# Changing a nanobody against a thioredoxin-dependent peroxiredoxin

Target, a thioredoxin-dependent peroxiredoxin from Alphaproteobacteria: MMNEISLNDRLPSFSLEATILNTCSDKDMLGHWVVLFIYPKDNTTGCTRETKEFNERYSEFKSLGVKVFGLSKDTLASHISFSRKLDLHFSLISDPQTQLIRKLNAWKEKSMYGKKYMGAERSTFLIDKNLIVKNIWRKVKVGGHVDQIFDKCKELIL

Starting nanobody, numbered sequentially: QVQLVESGGGLVQAGGSLRLSCAASGYTYGDFIMGWFRQAPGKEREGVAAMYFISGSTLYADSVKGRFTISRDKGKNTVYLQMDSLKPEDTATYYCAADDGYGDESDFEHWGQGTQVTVSS

Co-folded model of the target and the binder:
């Protein structure tokens, strides 16, 4: 059985469509500290808040040498619209086939009012310059999360 | 953040009707799911009915389909549960809940205090 991705594992290889970059791969992350946040769906209240909070602090992440990427199963077209609405300064990665989301163990069975469905679990990965996972947050609650990520970046980078 | 206040519970005879209301306050940036759970004494909490507040899509537990109707008033930030053809087994504490919509029902972020519904035989 394959193990869940853990601290000090290498980020899985991928190549997916993304805003700004058009195509994003793990090679675009190599040589940079990276925050990769996984969220369920564009244009929902929680996902909008989380994305806006990362965007509001993007200059601070950039000053630490940290790139930020969002990841969801939404189409590129949806991401482009969402990115324009929020005036995002970082890329959103489109994973409609859940290729990367599954490799990151973030594709989970959920239940809503007696109906089961599969969905992305809100998660965040902190990845170093060699594509090594240095921290993982699972079942993320949005309130205070971006501040927590920034503090961890300072701890590990400074 | 979102605060939820339920009202409309009470005692009703079997076959009767009640209408629950849940008023929301707080800031929201986009669509979210808002609806109702219930818990009877000695039983696990179960989902009853919900809707995505902006888009209007609805979800119903099989046990209440055709008897309960969820609706909304965007101007009042309120969700309603119209409960018709009530049965004694509908007796429970009914909780309003809200979330960003793509989580698990066990992980709903915001909850009301609950309102009692008692259906006499």
């Amino acid at each position: 059985m394959m193990n869940e991705i853990s601290l000090n594992d290498r980020l899985p290889s991928f190549s997916l469509e993304a805003t700004i970059l058009n195509t994003c791969s793990d090679k675009d992350m190599l040589g940079h500290w990276v925050v990769l946040f996984i969220y369920p769906k564009d244009n929902t209240t929680g996902c909008t808040r989380e994305t806006k909070e990362f965007n509001e602090r993007y200059s601070e992440f950039k000053s630490l040498g940290v790139k930020v990427f969002g990841l969801s199963k939404d189409t590129l077209a949806s991401h482009i619209s969402f990115s324009r609405k929020l005036d995002l300064h970082f890329s959103l990665i489109s994973d409609p086939q859940t290729q990367l989301i599954r490799k990151l163990n973030a594709w989970k069975e959920k239940s809503m009012y007696g109906k089961k469905y599969m969905g992305a679990e809100r998660s965040t990965f902190l990845i170093d310059k060699n594509l090594i996972v240095k921290n993982i947050w699972r079942k993320v609650k949005v309130g205070g999360h971006v501040d927590q990520i920034f503090d961890k970046c300072k701890e590990l980078i400074l | 953040q979102v605060q939820l206040v339920e009202s409309g519970g009470g005692l009703v005879q079997a076959g009767g009707s009640l209408r629950l209301s849940c008023a929301a306050s707080g800031y929201t940036y986009g669509d979210f799911i808002m609806g109702w759970f219930r818990q009877a004494p000695g039983k696990e909490r179960e989902g009853v009915a919900a809707m995505y507040f902006i888009s209007g899509s609805t979800l119903y537990a099989d046990s209440v389909k055709g008897r309960f109707t969820i609706s909304r008033d965007k101007g009042k930030n309120t969700v309603y549960l119209q409960m018709d053809s009530l049965k004694p087994e509908d007796t429970a504490t009914y909780y309003c809940a809200a979330d960003d919509g793509y989580g698990d029902e066990s992980d709903f972020e915001h909850w009301g205090q609950g309102t009692q519904v008692t259906v006499s035989s």

All structures and binding outcomes here come from computation, not measurement.

## Mutant 1: D31E

Would D31E in the binder be considered an affinity-maturing change?

Prediction: Yes, it matures affinity. This CDR1 position keeps its backbone-to-backbone hydrogen bonds with target N43 and T45, though another bond to T45 goes. In CDR3, binder D100 gains hydrogen bonds to target T44, G46 and C47, and framework K65 no longer sits near the like-charged target K115. The benefit may therefore be indirect. D31E is carried forward as the running best.

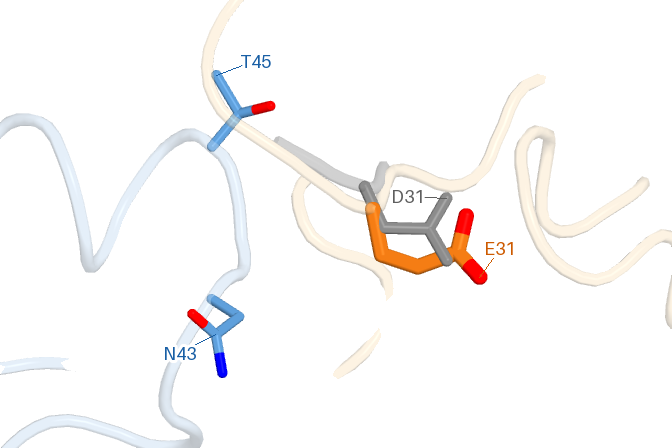
D31E beside target N43 and T45, with the old side chain gray, the new one orange and target residues blue. Throughout, dashed lines are the polar contacts of just the one model drawn; only those that persist from model to model count as bonds in the text.

## Mutant 2: Y29Q, Y102N

Does the Y29Q/Y102N mutant retain less affinity for the target than the running best?

Prediction: Yes, far less. Binder Y29 normally rests against target T45, T48 and K52. In CDR3, Y102 touches target P40, K41 and T44, with backbone hydrogen bonds to K110 and Y117. The mutant cannot be placed reliably, and this pair alone cannot show which change is responsible.

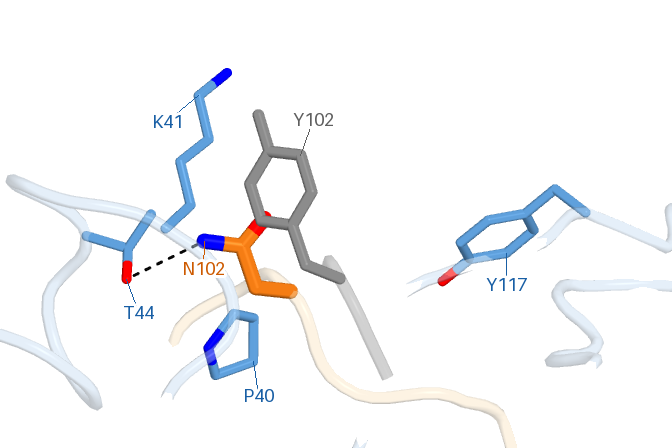
Y102N with target P40, K41, T44 and Y117.

## Mutant 3: Y29D, G30D, E31D

How does binding shift, if at all, with Y29D, G30D and E31D?

Prediction: It shifts downward. Binder D30 adds a hydrogen bond to target T48 and a salt bridge to K85, but D29 holds none of the tyrosine's contacts. With position 31 back to aspartate, binder D100 also loses the bonds it gained in mutant 1. These losses plausibly outweigh the new salt bridge.

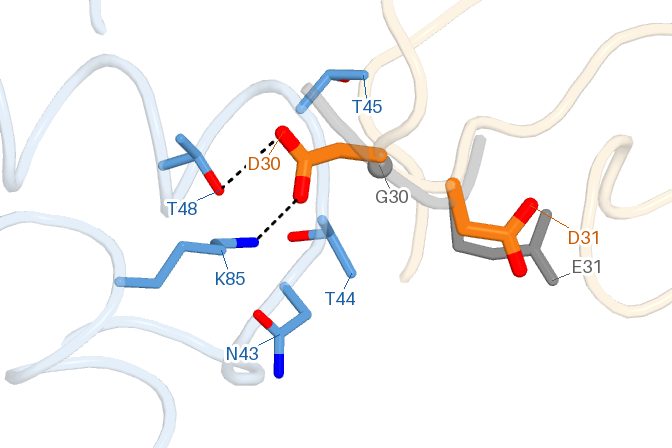
G30D and E31D with target N43, T44, T45, T48 and K85.

## Mutant 4: D100E, D104M, E109D

Do D100E, D104M and E109D disrupt the binder's association with the target?

Prediction: Yes, severely, leaving no dependable binding geometry. In the running best, D100 hydrogen-bonds along target T44 to C47 and pairs with R122. Binder D104 bonds to the backbone of target S111, while E109 only grazes R49. Glutamate may be too long at 100, and methionine cannot replace a carboxylate's hydrogen bonding, but neither effect is isolated.

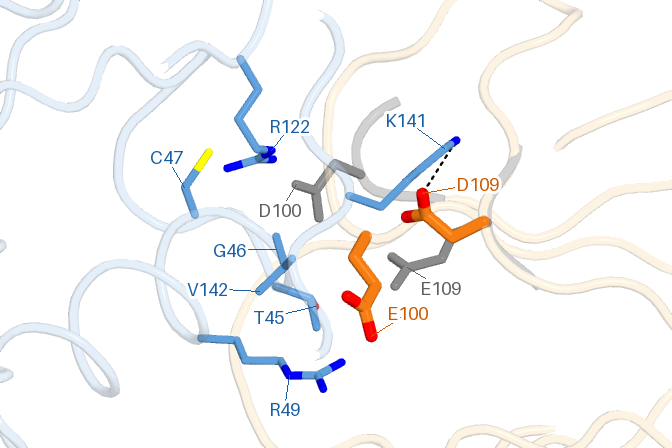
D100E and E109D with target T45, G46, C47, R49, R122, K141 and V142.

## Mutant 5: I33L, E105D

Do I33L and E105D strengthen or weaken the complex?

Prediction: They do neither. Leucine in CDR1 meets target M112 as isoleucine does. The shorter D105 in CDR3 keeps its bonds to the backbone of target S111 and Y113 but gives up its side-chain bond to S111. Binder D107 gains a salt bridge to target K141, perhaps compensating. The running best stands.

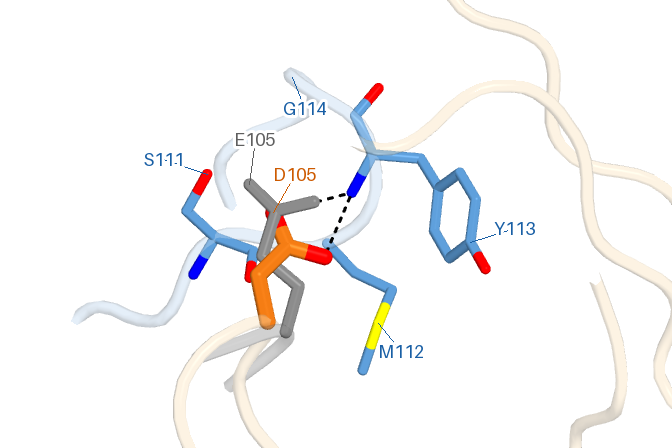
E105D with target S111, M112, Y113 and G114.

## Mutant 6: G30L, Y102F

Is this binder improved by G30L and Y102F?

Prediction: It appears not; binding worsens sharply, and no convincing complex emerges. Binder G30 normally makes a backbone hydrogen bond to target T45, and leucine adds bulk there. F102 keeps the ring that lies against target P40, K41 and T44 but lacks its hydroxyl. Crowding or lost polarity could each be the cause.

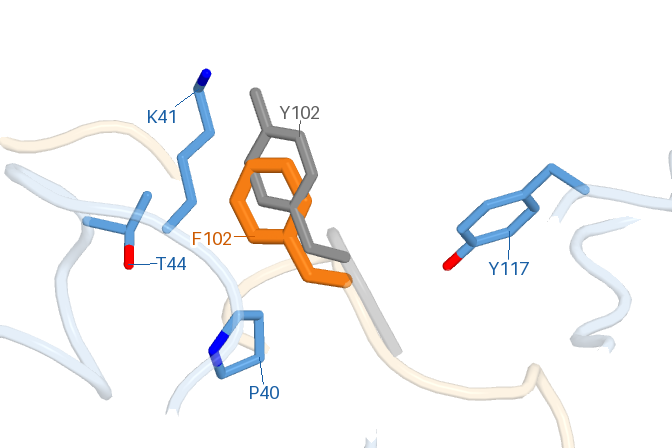
Y102F with target P40, K41, T44 and Y117.

## Mutant 7: Y102D, E105I

Would Y102D with E105I be expected to mature affinity?

Prediction: No, it erodes affinity greatly. The binder's placement becomes uncertain. Aspartate removes the ring beside target P40 and introduces a charge. Isoleucine cannot make the side-chain hydrogen bonds that E105 forms with target S111 and the Y113 backbone. Either could matter.

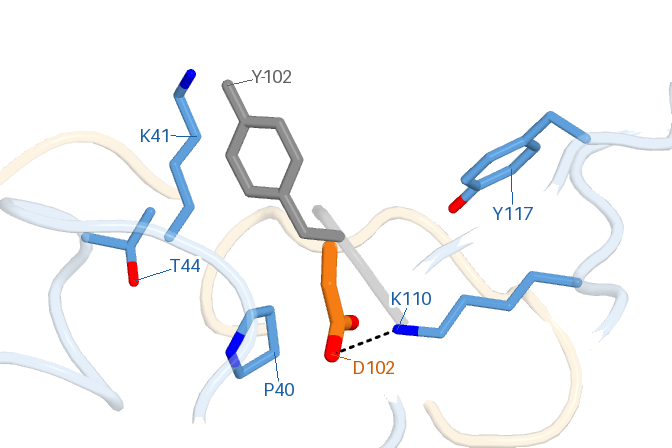
Y102D with target P40, K41, T44, K110 and Y117.

## Mutant 8: Y29T, L59E, F108L

Does the Y29T/L59E/F108L mutant retain less affinity than the running best?

Prediction: Yes, much less, with no trustworthy docking. Binder L59 in CDR2 and F108 in CDR3 both normally cover target M112 and Y113. Adding a charge and removing a ring probably suits this hydrophobic patch poorly, although the loss of binder Y29 beside target T48 may also contribute.

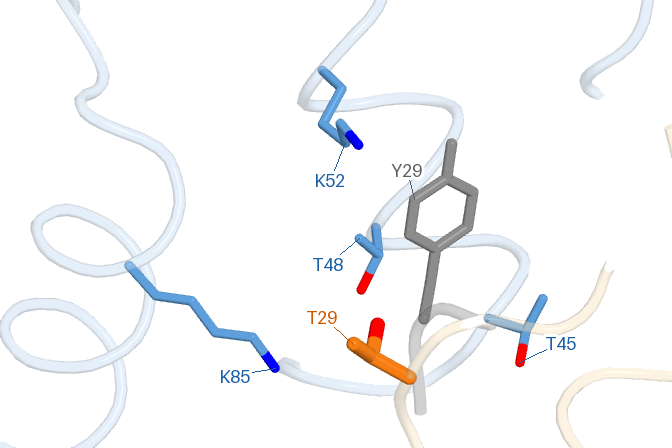
Y29T with target T45, T48, K52 and K85.

## Mutant 9: Y102N

Which way, if any, does binding move with Y102N alone?

Prediction: It moves steeply downward, again without a reliable complex. This change is thus enough to account for mutant 2. Asparagine may be unable to replace the tyrosine's contacts with target P40, K41 and T44 or to reach other partners.

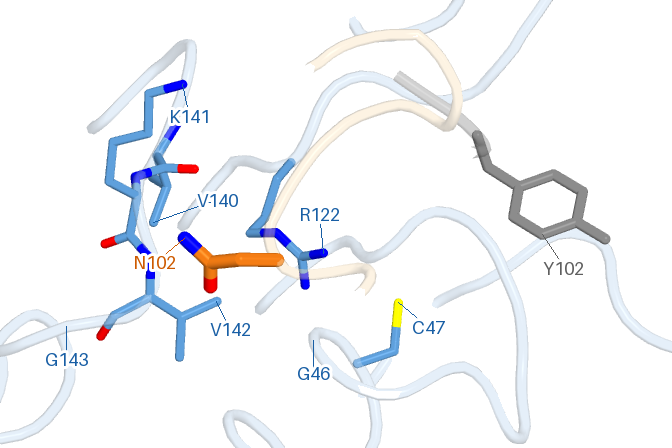
Y102N laid onto the earlier design's pose, with target G46, C47, R122 and V140 to G143.

## Mutant 10: Y29Q, E105D

Do Y29Q and E105D disrupt association with the target?

Prediction: No, association is promoted. Of the tyrosine's target partners, Q29 keeps only T48, and binder G30 loses its bond to target T45, which binder F32 now touches. D105 trades the side-chain bond to target S111 for one to the G114 backbone, and the salt bridge from binder D107 to target K141 appears again. Since E105D accompanies a flat result in mutant 5, it cannot take sole credit. Both changes join D31E in the running best.

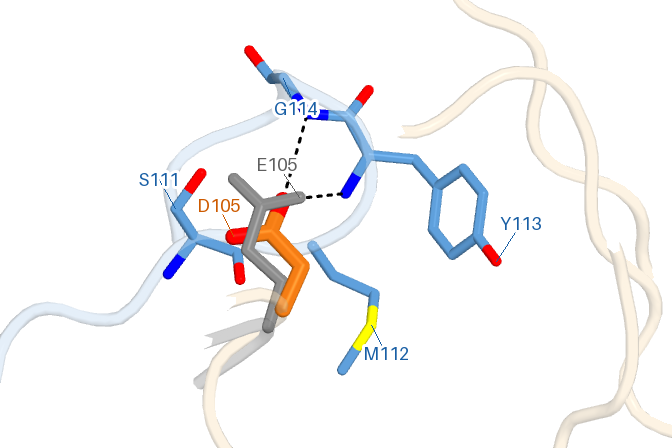
E105D with target S111, M112, Y113 and G114.

## Mutant 11: D105N

Does D105N strengthen or weaken the complex?

Prediction: It weakens it greatly, and the binder has no well-defined position. Asparagine is nearly the size of aspartate but neutral. This suggests that the backbone of target Y113 and G114 needs a carboxylate's strong hydrogen-bond acceptors, which both D105 and the original E105 supply.

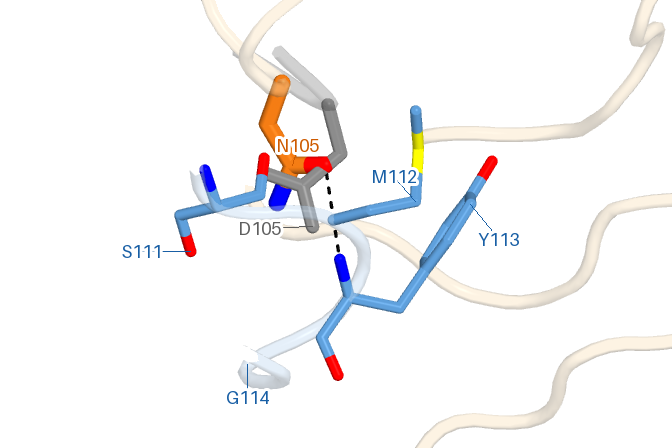
D105N with target S111, M112, Y113 and G114.

## Mutant 12: D100Q, D105Y

Is the binder improved by D100Q and D105Y?

Prediction: It appears not; binding is far worse, with no credible arrangement of the pair. Glutamine cannot keep D100's salt bridge to target R122, and tyrosine puts a bulky ring where D105 meets the target Y113 and G114 backbone. Given mutant 11, losing the acid at 105 may suffice.

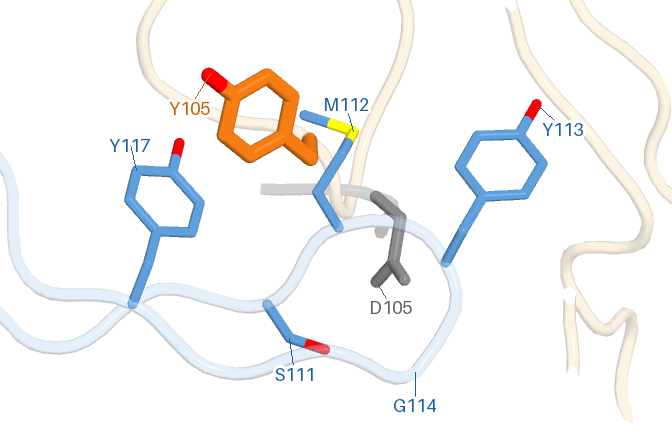
D105Y laid onto the earlier design's pose, with target S111, M112, Y113, G114 and Y117.

## Mutant 13: Y52W, Y102V, D104H

Would Y52W, Y102V and D104H count as affinity-maturing changes?

Prediction: No, together they erode affinity. W52 in CDR2 leans on target M112, which the tyrosine only brushes. However, V102 keeps just target P40 and Y117 as partners, and H104 touches target K110 while losing the aspartate's bond to S111. Binder D105 also loses its bond to target G114, and F108 its contact with Y113. The loosened CDR3 probably costs more than tryptophan adds.

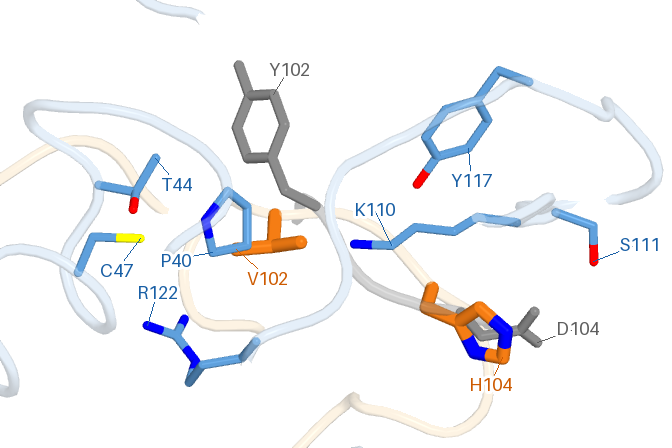
Y102V and D104H with target P40, T44, C47, K110, S111, Y117 and R122.

## Mutant 14: I33L, F53M, Y102Q

Does the I33L/F53M/Y102Q mutant hold less affinity than the running best?

Prediction: No, it holds more. L33 still touches target M112, and position 53 in CDR2 makes no lasting contact before or after. Q102 gives up the ring's packing and the bond to target Y117, keeps its backbone bond to K110 and gains one to the V140 backbone. Its extra length over asparagine may allow that reach.

Binder D100 adds backbone bonds to target T45 and G46 but loses its R122 salt bridge, while binder W36 and D105 lose bonds to target Y113 and G114, respectively. No change is isolated, and all three are carried forward.

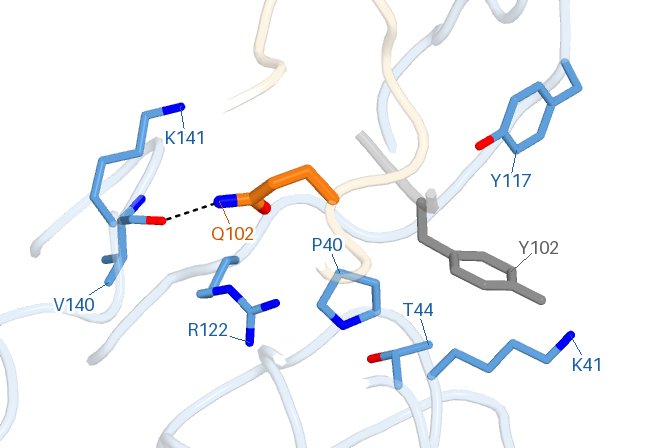
Y102Q with target P40, K41, T44, Y117, R122, V140 and K141.

## Mutant 15: G101R

How does binding shift, if at all, with G101R?

Prediction: It drops sharply, and no reliable complex is found. Binder G101 in CDR3 only skims target P40, T44 and R122. Arginine likely crowds this spot and brings positive charge near R122, and the loop may also need glycine's flexibility.

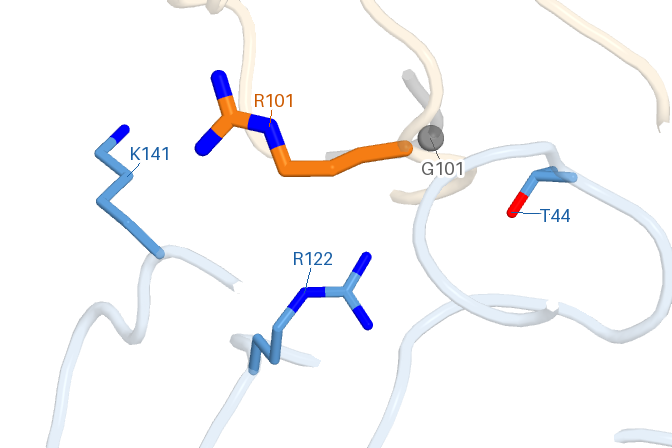
G101R laid onto the earlier design's pose, with target T44, R122 and K141.

## What this target wants

The best design overall is mutant 14, carrying Y29Q, D31E, I33L, F53M, Y102Q and E105D. It is predicted to bind far better than the start, with moderate confidence in its interface.

Final sequence: QVQLVESGGGLVQAGGSLRLSCAASGYTQGEFLMGWFRQAPGKEREGVAAMYMISGSTLYADSVKGRFTISRDKGKNTVYLQMDSLKPEDTATYYCAADDGQGDDSDFEHWGQGTQVTVSS

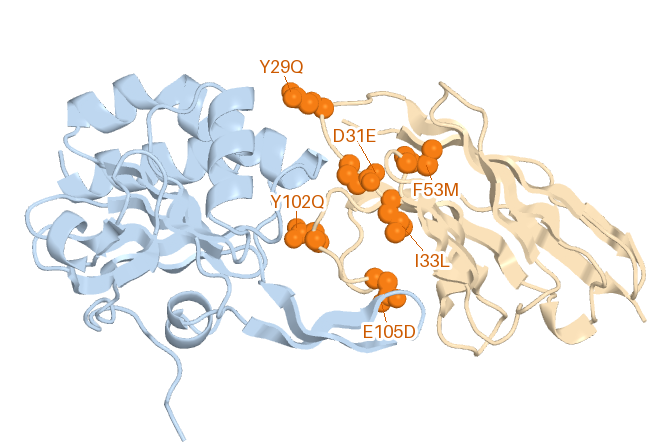
The final complex, with the target pale blue, the binder pale orange and side chains that differ from the start as orange spheres.

The predictions favor a CDR3 that hydrogen-bonds to the target's backbone. They support an acid at binder position 105 facing target S111 to G114, and glycine at 101. Aspartates at 100, beside target T44 to G46, and 104, beside S111, also look worth keeping, though neither is changed alone. At 102, tyrosine and glutamine both serve.

Around target M112 and Y113, the favored designs keep hydrophobic side chains at binder positions 33, 37, 50, 59 and 108. In CDR1, glutamate is preferred to aspartate at 31, beside target N43 and T45, and glutamine at 29 is accommodated against target T48.

The clearest changes to avoid, according to the predictions, are G101R, Y102N and D105N, each very damaging on its own.